Designing a nanobody against a bacterial BON domain-containing protein

The starting design is a nanobody (VHH) with no reliably predicted position on its target, a bacterial BON domain-containing protein. All structures and effects on binding here are computed estimates, not measurements.

Target sequence: MQQMEIRIKGQIDRNWADWFGGLTITHTENGETVLTGPVRDQAALHGLLSRLADLGLPLVSVTSTGMSIEKPTGDHTTRKA

Starting nanobody: EVQLLESGGGLVQPGGSLRLSCAASGRTSSISMVGWFRQAPGKGREFVATIVLSSGRTYYGDSVKGRFTISRDNSKNTAYLQMNSLRAEDTAVYYCAAAVTERRGGIYRSVTMYWGQGTQVTVSS

A model of the two together, with the target as the first chain:
Amino acid sequence: MQQMEIRIKGQIDRNWADWFGGLTITHTENGETVLTGPVRDQAALHGLLSRLADLGLPLVSVTSTGMSIEKPTGDHTTRKA
Amino acid sequence: EVQLLESGGGLVQPGGSLRLSCAASGRTSSISMVGWFRQAPGKGREFVATIVLSSGRTYYGDSVKGRFTISRDNSKNTAYLQMNSLRAEDTAVYYCAAAVTERRGGIYRSVTMYWGQGTQVTVSS
Repeated sequence: MQQMEIRIKGQIDRNWADWFGGLTITHTENGETVLTGPVRDQAALHGLLSRLADLGLPLVSVTSTGMSIEKPTGDHTTRKA
Repeated sequence: EVQLLESGGGLVQPGGSLRLSCAASGRTSSISMVGWFRQAPGKGREFVATIVLSSGRTYYGDSVKGRFTISRDNSKNTAYLQMNSLRAEDTAVYYCAAAVTERRGGIYRSVTMYWGQGTQVTVSS
């Protein structure tokens, strides 16, 4: 899992959190919405971005916050033992 | 400006079914998706289901997946929530919500959420 911060232009009612995979929704004073929380993998991230695009909200940024404590693997290869 | 009118709520026995409707009027061409949220007494508003009007893509909350089906009729600007296998835990006020993307010049946009008045669903245990 990777801790992510996704910023979009616009405001979304926080009750939509489950629709966005249970991420925490906060609003900024300048009209942005910040979604934060763990995202399982790249496919989950793309799914979230697709859902945001379905709302027609301009993406501002997508940032890994570095809150993950797990050791990174040196290899992104899927293996079966 | 968008107005939402829910209908179809009522009293039903456990295991029963209800169908909610949400009719949109006003600036309906700006609606990107419609959904339902619910609020049980003493709890926060919980996501139930949404449908993306352009694609028909649907999303469901985990507690209702497999039991509820959201659908749309774009010619009537109406979304439907078919609720099957109802449980006492489904008792709540159900609110229709619409995401309306406001057009701003350039790249700036905002999404306004419009909410219906709510319709009571009661599943007596």

Numbering runs sequentially along each chain, not by an antibody scheme. Every mutation is in the nanobody, and each design is compared with the baseline, the best design so far.

1. What is the net effect of M33I and V34M in CDR1 with Y108P and M113N in CDR3, where no contacts can yet be assigned? A predicted gain in binding, and this becomes the baseline. I33 rests on target W19, D54 and L55, P108 on target G56 and P58, and N113 on target D13 and W16, while M34 has no stable partner. Covering hydrophobic surface probably helps, though no single mutation can be credited.

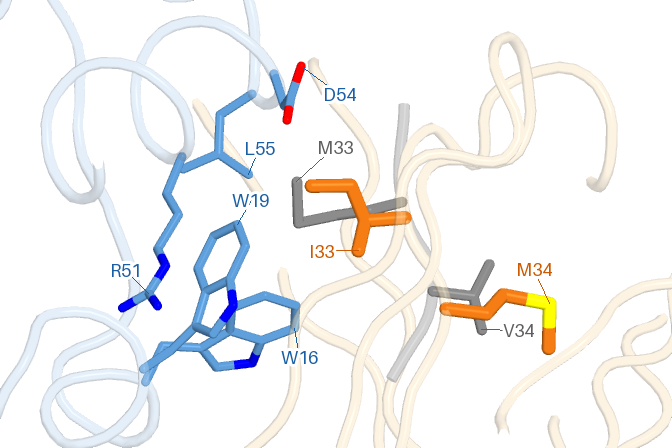
M33I and V34M near target W16, W19, D54 and L55, with old side chains gray, new ones orange and target residues blue. In every panel, a dashed line is a polar contact in that particular model; the discussion ignores those that don't recur across predictions.

2. Consider V52K, R57N, A97E and R109W. V52 and R57 meet target D54, the latter through a salt bridge, A97 touches target W16, and R109 grazes the target's loops. Do they raise, lower or preserve binding? They lower predicted binding sharply, leaving no dependable pose. Losing the salt bridge and placing a charge against tryptophan are both plausible causes.

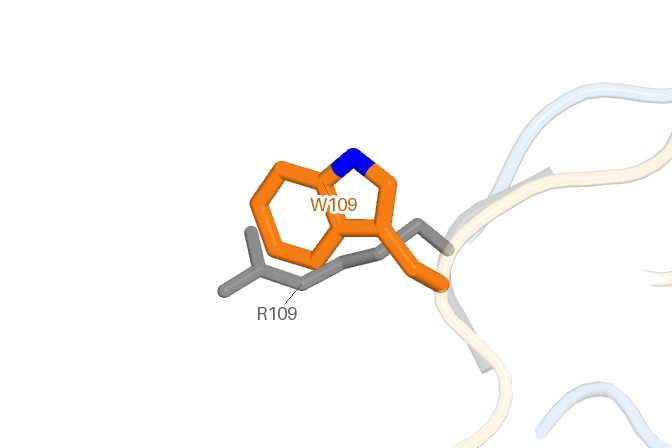
R109W, laid onto the earlier design's pose, with no target residue close enough to draw.

3. Which way does binding move with A99L, T101P, R103Y and S110D? Beforehand, A99 touches target W16, T101 hydrogen-bonds to the target's L55 backbone, R103 has no partner, and S110 brushes target Q11 and L57. Predicted binding moves far upward, and all four mutations are kept. L99 stays on W16, P101 gives up the hydrogen bond, and D110 makes one to the Q11 backbone. V111 shifts from target L55 to G10 and Q11, and T50 gains target W16. A better fit along the Q11 loop may outweigh the losses.

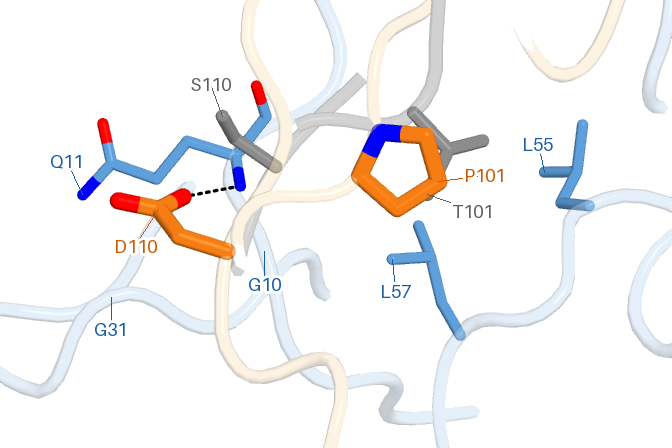
S110D and T101P near target G10, Q11, L55 and L57.

4. Is binding up, down or flat after L53W and T112L, at positions with no lasting target contact? Up, by prediction, so both join the baseline. Neither new side chain engages the target. P101 settles onto target L57, but the contacts do little to explain the gain.

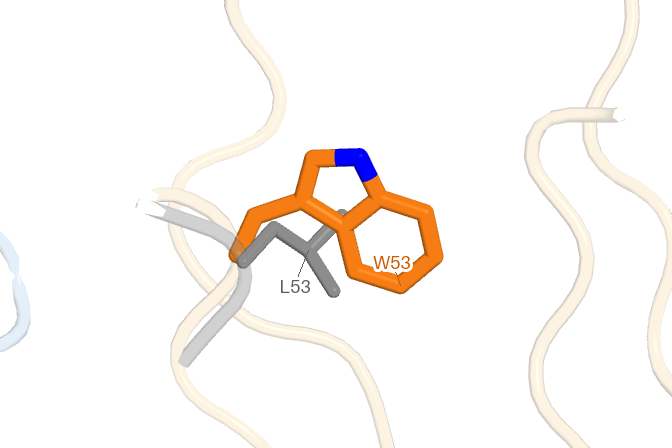
L53W, with no target residue close enough to draw.

5. What is the net effect of T50Q, P101A, Y103R and D110H? T50 touches target W16 and hydrogen-bonds to W19, P101 meets target L57, Y103 grazes target G56, and D110 bonds to the target's Q11 backbone. The result is a large predicted loss, with no settled pose. Glutamine may be too long beside the tryptophans, and histidine may not replace aspartate's bond.

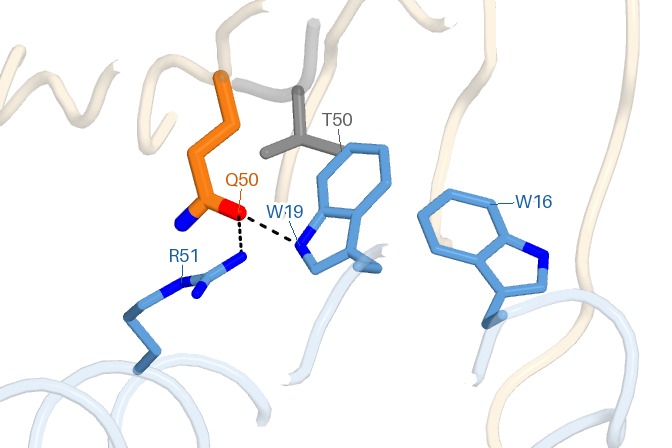
T50Q near target W16, W19 and R51.

6. Consider S32T, I33E, T50D and R57Y. S32 bonds to the target's L55 backbone, I33 and T50 cover target W16 and W19, and R57 pairs with target D54. Is binding raised, lowered or preserved? It is predicted to fall steeply, and the nanobody's placement becomes uncertain. Burying two carboxylates against tryptophans is probably costly, as is removing the salt bridge.

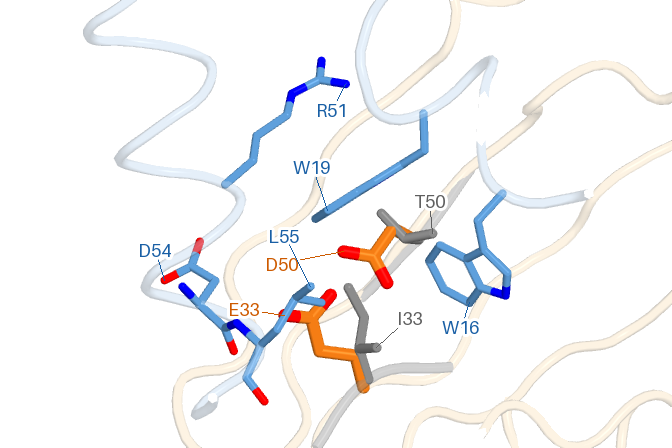
I33E and T50D, laid onto the earlier design's pose, near target W16, W19, D54 and L55.

7. Where does binding go with S32L, P108N, R109E and N113H? S32 bonds to target L55, P108 lies on target L57 and P58, R109 skims target K9 and G10, and N113 bonds to the target backbone at Q11 and D13. Predicted binding goes downward. L32 loses its bond, N108 loses contact, and E109 remains peripheral. H113 reaches target W16 but keeps only the D13 bond. The missing backbone bonds likely contribute.

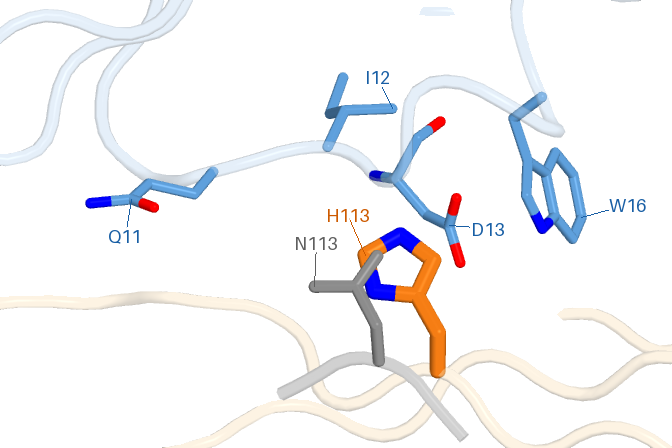
N113H near target Q11, I12, D13 and W16.

8. Up, down or flat after V111I and N113I, where V111 nestles against target G10, Q11, I12 and L57 and N113 bonds to the adjoining backbone? Far down in the prediction, with no trustworthy pose. An isoleucine side chain cannot make asparagine's hydrogen bonds, and extra bulk at 111 may crowd the loop.

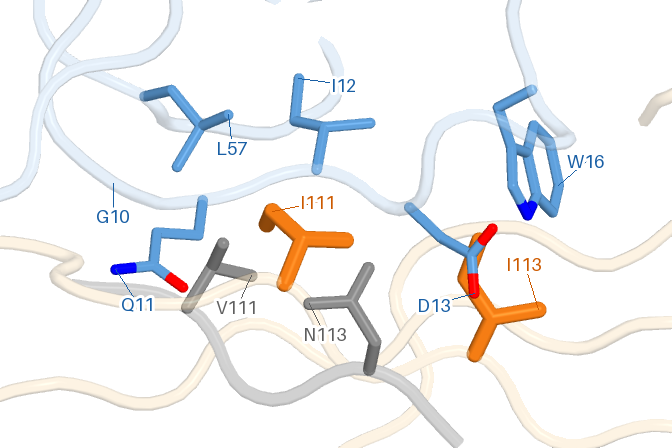
V111I and N113I near target G10, Q11, I12, D13 and L57.

9. What comes of I33K, T50I, V52Y and Y59L? I33 and T50 cover the target's W16 and W19, V52 touches target D54, and Y59 lies on target W19 and R51 while hydrogen-bonding to D54. Predicted binding suffers a large loss, and no clear pose emerges. Lysine brings charge into a hydrophobic patch and two bonding hydroxyls disappear, any of which could be responsible.

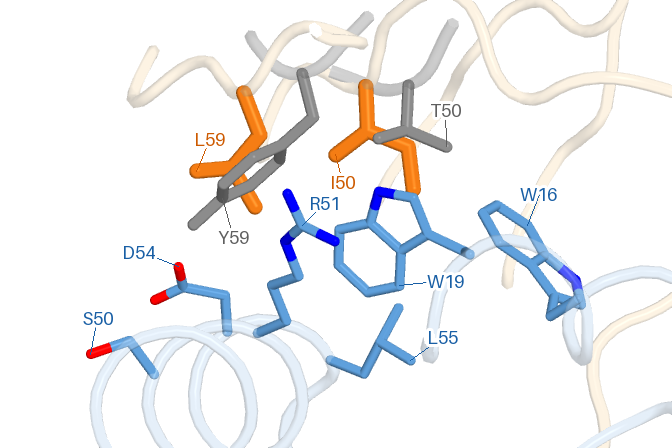
Y59L and T50I near target W16, W19, R51 and D54.

10. Consider S32N, Y59F, P101S and Y103L, at residues that respectively bond to target L55, bond to D54, touch L57 and graze G56. Do they raise, lower or preserve binding? They greatly lower it in the model. N32 keeps the L55 bond, but F59 loses D54, S101 and L103 make no stable contact, and D110 releases target Q11. The tyrosine hydroxyl and proline packing may both matter.

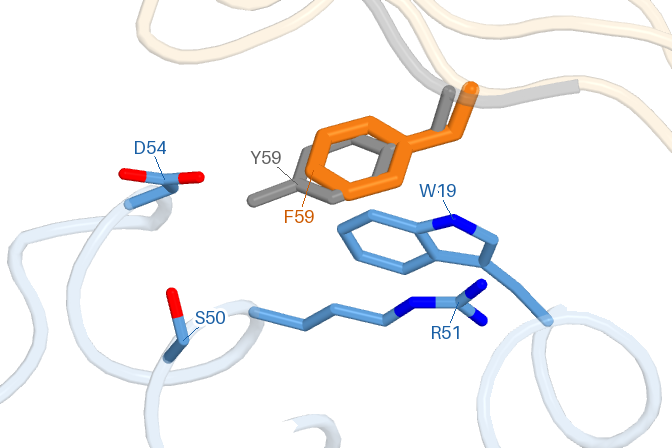
Y59F near target W19, S50, R51 and D54.

11. Which direction does binding take with V52K and V111I, where V52 meets target D54 and V111 meets target G10, Q11, I12 and L57? Downward, as computed. K52 adds a bond to the D54 backbone, but I111 retains only I12 and L57, and Y59, L99 and P101 each lose some packing. The larger side chains may nudge the surfaces out of register.

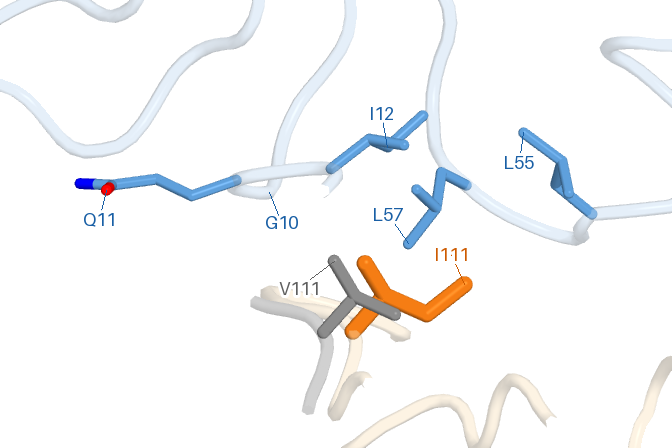
V111I near target G10, Q11, I12 and L57.

12. Is binding up, down or flat after E102S, at a residue with no regular target partner? About flat in the prediction, so the baseline stands. S102 also finds no partner, and R57 loses some packing against target D54. This position seems to contribute little.

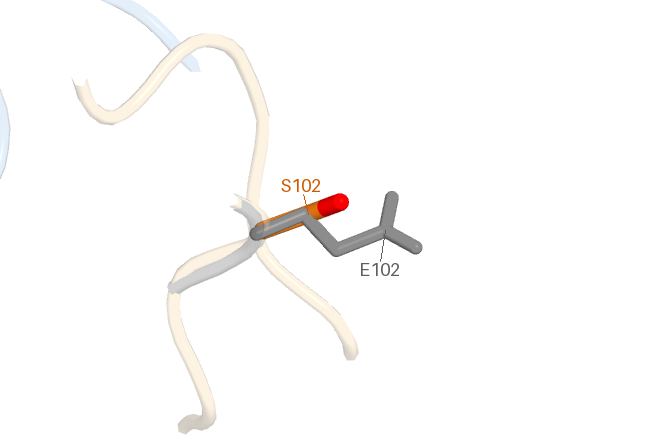
E102S, with no target residue close enough to draw.

13. What is the net effect of A98M, where alanine makes no consistent target contact? A predicted gain, and M98 is carried forward. It only brushes target W16, while neighboring L99 trades target L55 for I12. The benefit may be indirect, through the way CDR3 sits.

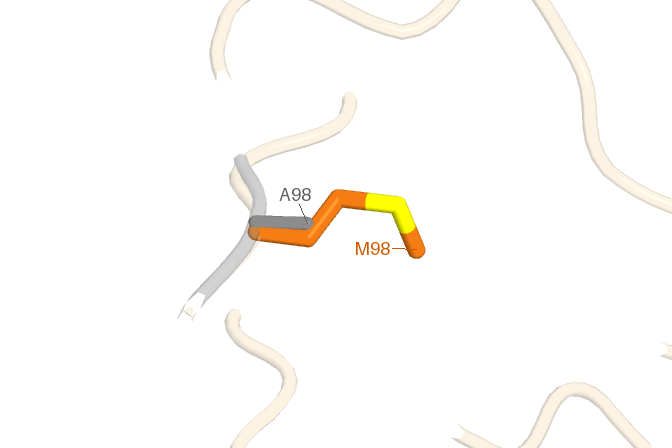
A98M, with no target residue close enough to draw.

14. Consider R57I and L99V, where R57 forms the salt bridge with target D54 and L99 touches target I12 and W16. Is binding raised, lowered or preserved? Predicted binding is much lower. I57 loses contact and V99 reaches only W16, although W115 gains a bond to target D13. The lost charge pair and shorter hydrophobic reach could each contribute.

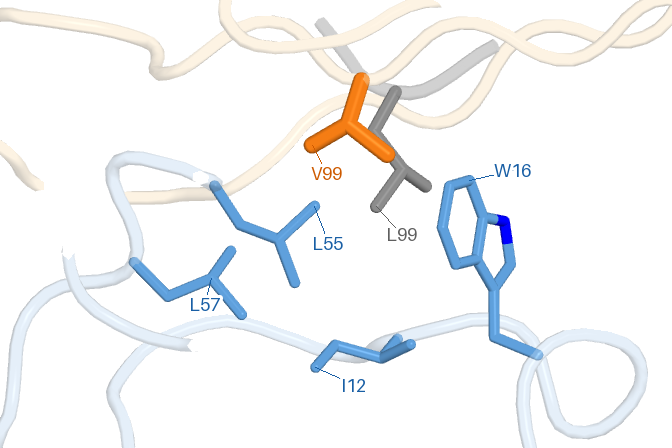
L99V near target I12, W16, L55 and L57.

15. Which way does binding move with R57T, L99F, D110Y and N113F? R57 pairs with target D54, L99 meets target I12 and W16, and D110 and N113 bond to the backbone of the target's Q11 loop. The prediction moves far downward, without a well-defined pose. Three aromatic rings probably crowd this region just as its polar anchors are removed.

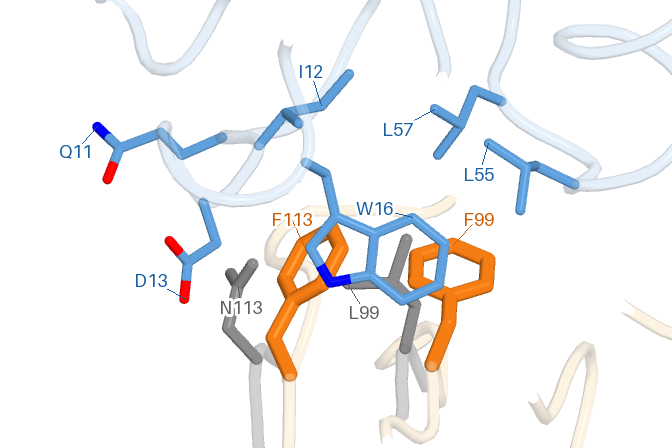
N113F and L99F near target Q11, I12, D13, W16 and L57.

16. Up, down or flat after L99F alone, replacing the leucine on target I12 and W16? Far down, by prediction. F99 keeps both partners and adds target L55 and L57, yet T50 loses target W16, V111 loses I12, and D110's bond to target Q11 breaks. The ring seems to win its contacts by displacing other parts of the interface.

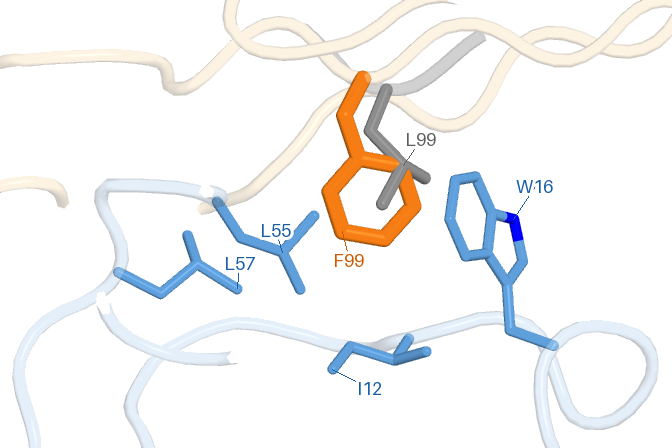
L99F near target I12, W16, L55 and L57.

17. What is the net effect of S32G, at the serine bonded to the target's L55 backbone? A predicted loss. G32 has no lasting contact, and L99 slips off target I12. Removing the hydroxyl is the likely cause, and glycine may also loosen CDR1.

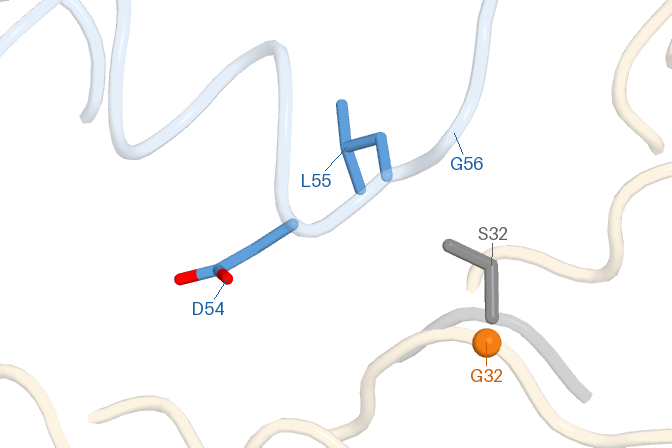
S32G near target D54, L55 and G56.

18. Consider I33L and N113Y, where I33 touches target W16, W19 and L55 and N113 bonds to target Q11 and D13. Do they raise, lower or preserve binding? They lower modelled binding substantially. L33 misses L55, and although Y113 keeps both backbone bonds and adds packing, L99 and V111 lose contacts with the target's Q11 loop. Shape appears to matter even when hydrogen bonds survive.

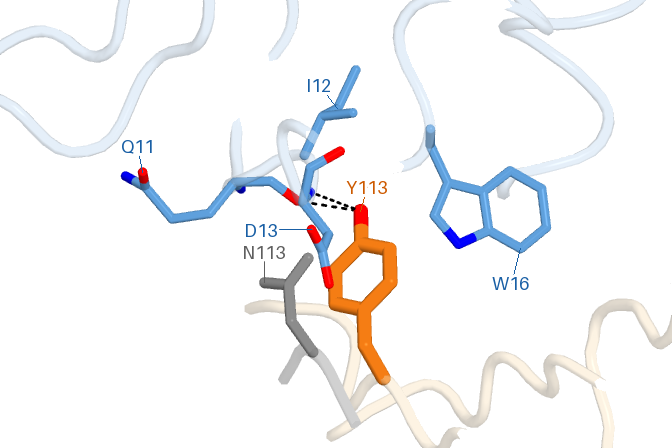
N113Y near target Q11, I12, D13 and W16.

19. Where does binding go with V111Y, replacing the valine against target G10, Q11, I12 and L57? Steeply downward in the prediction. Y111 bonds to the target's L55 backbone and keeps L57 but leaves the other three, and L99 loses target I12. Tyrosine is probably too large for the space between these loops.

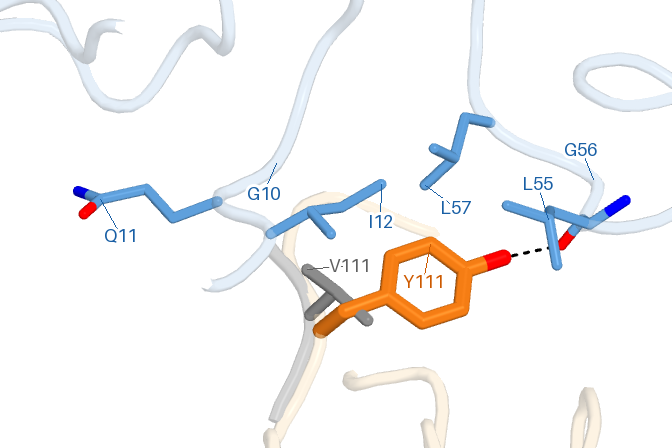
V111Y near target G10, Q11, I12, L55 and L57.

The best design overall is design 13, which has a confidently modelled interface and is predicted to bind far better than the start. It carries M33I, V34M, L53W, A98M, A99L, T101P, R103Y, Y108P, S110D, T112L and M113N.

Final nanobody: EVQLLESGGGLVQPGGSLRLSCAASGRTSSISIMGWFRQAPGKGREFVATIVWSSGRTYYGDSVKGRFTISRDNSKNTAYLQMNSLRAEDTAVYYCAMLVPEYRGGIPRDVLNYWGQGTQVTVSS

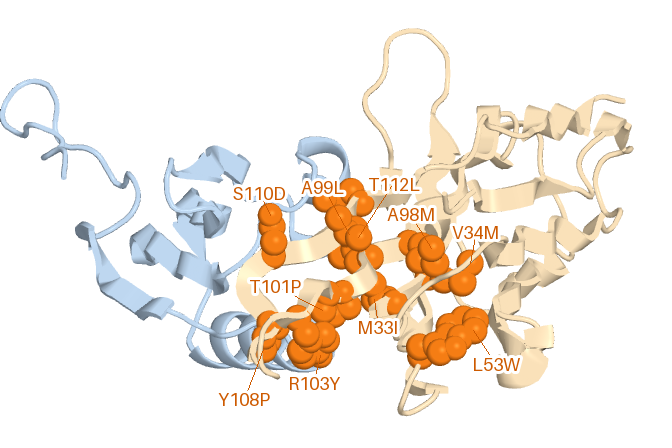
The final complex, with the target pale blue, the nanobody pale orange and side chains that differ from the start as orange spheres.

What does this target want from a binder? The predictions favor a snug, uncharged surface over its helical W16 and W19, supplied by nanobody I33, T50, A97 and L99 with framework F37, F47 and W115. Target D54 is best met by a positive charge and a hydroxyl, here R57 and Y59. Exposed target backbone favors compact polar partners: S32 for L55, D110 for Q11, and N113 for Q11 and D13. Small hydrophobic residues suit the target's loops, with V111 between I12 and L57, P101 on L57 and P108 on P58.

Single mutations argue most clearly against aromatic bulk at nanobody positions 99 and 111 and against glycine at 32. Combined mutations also suggest avoiding charge at 33, 50 and 97, and keeping both R57 and N113. The predictions favor side chains that fit without disturbing their neighbors, even over larger ones that touch more of the target.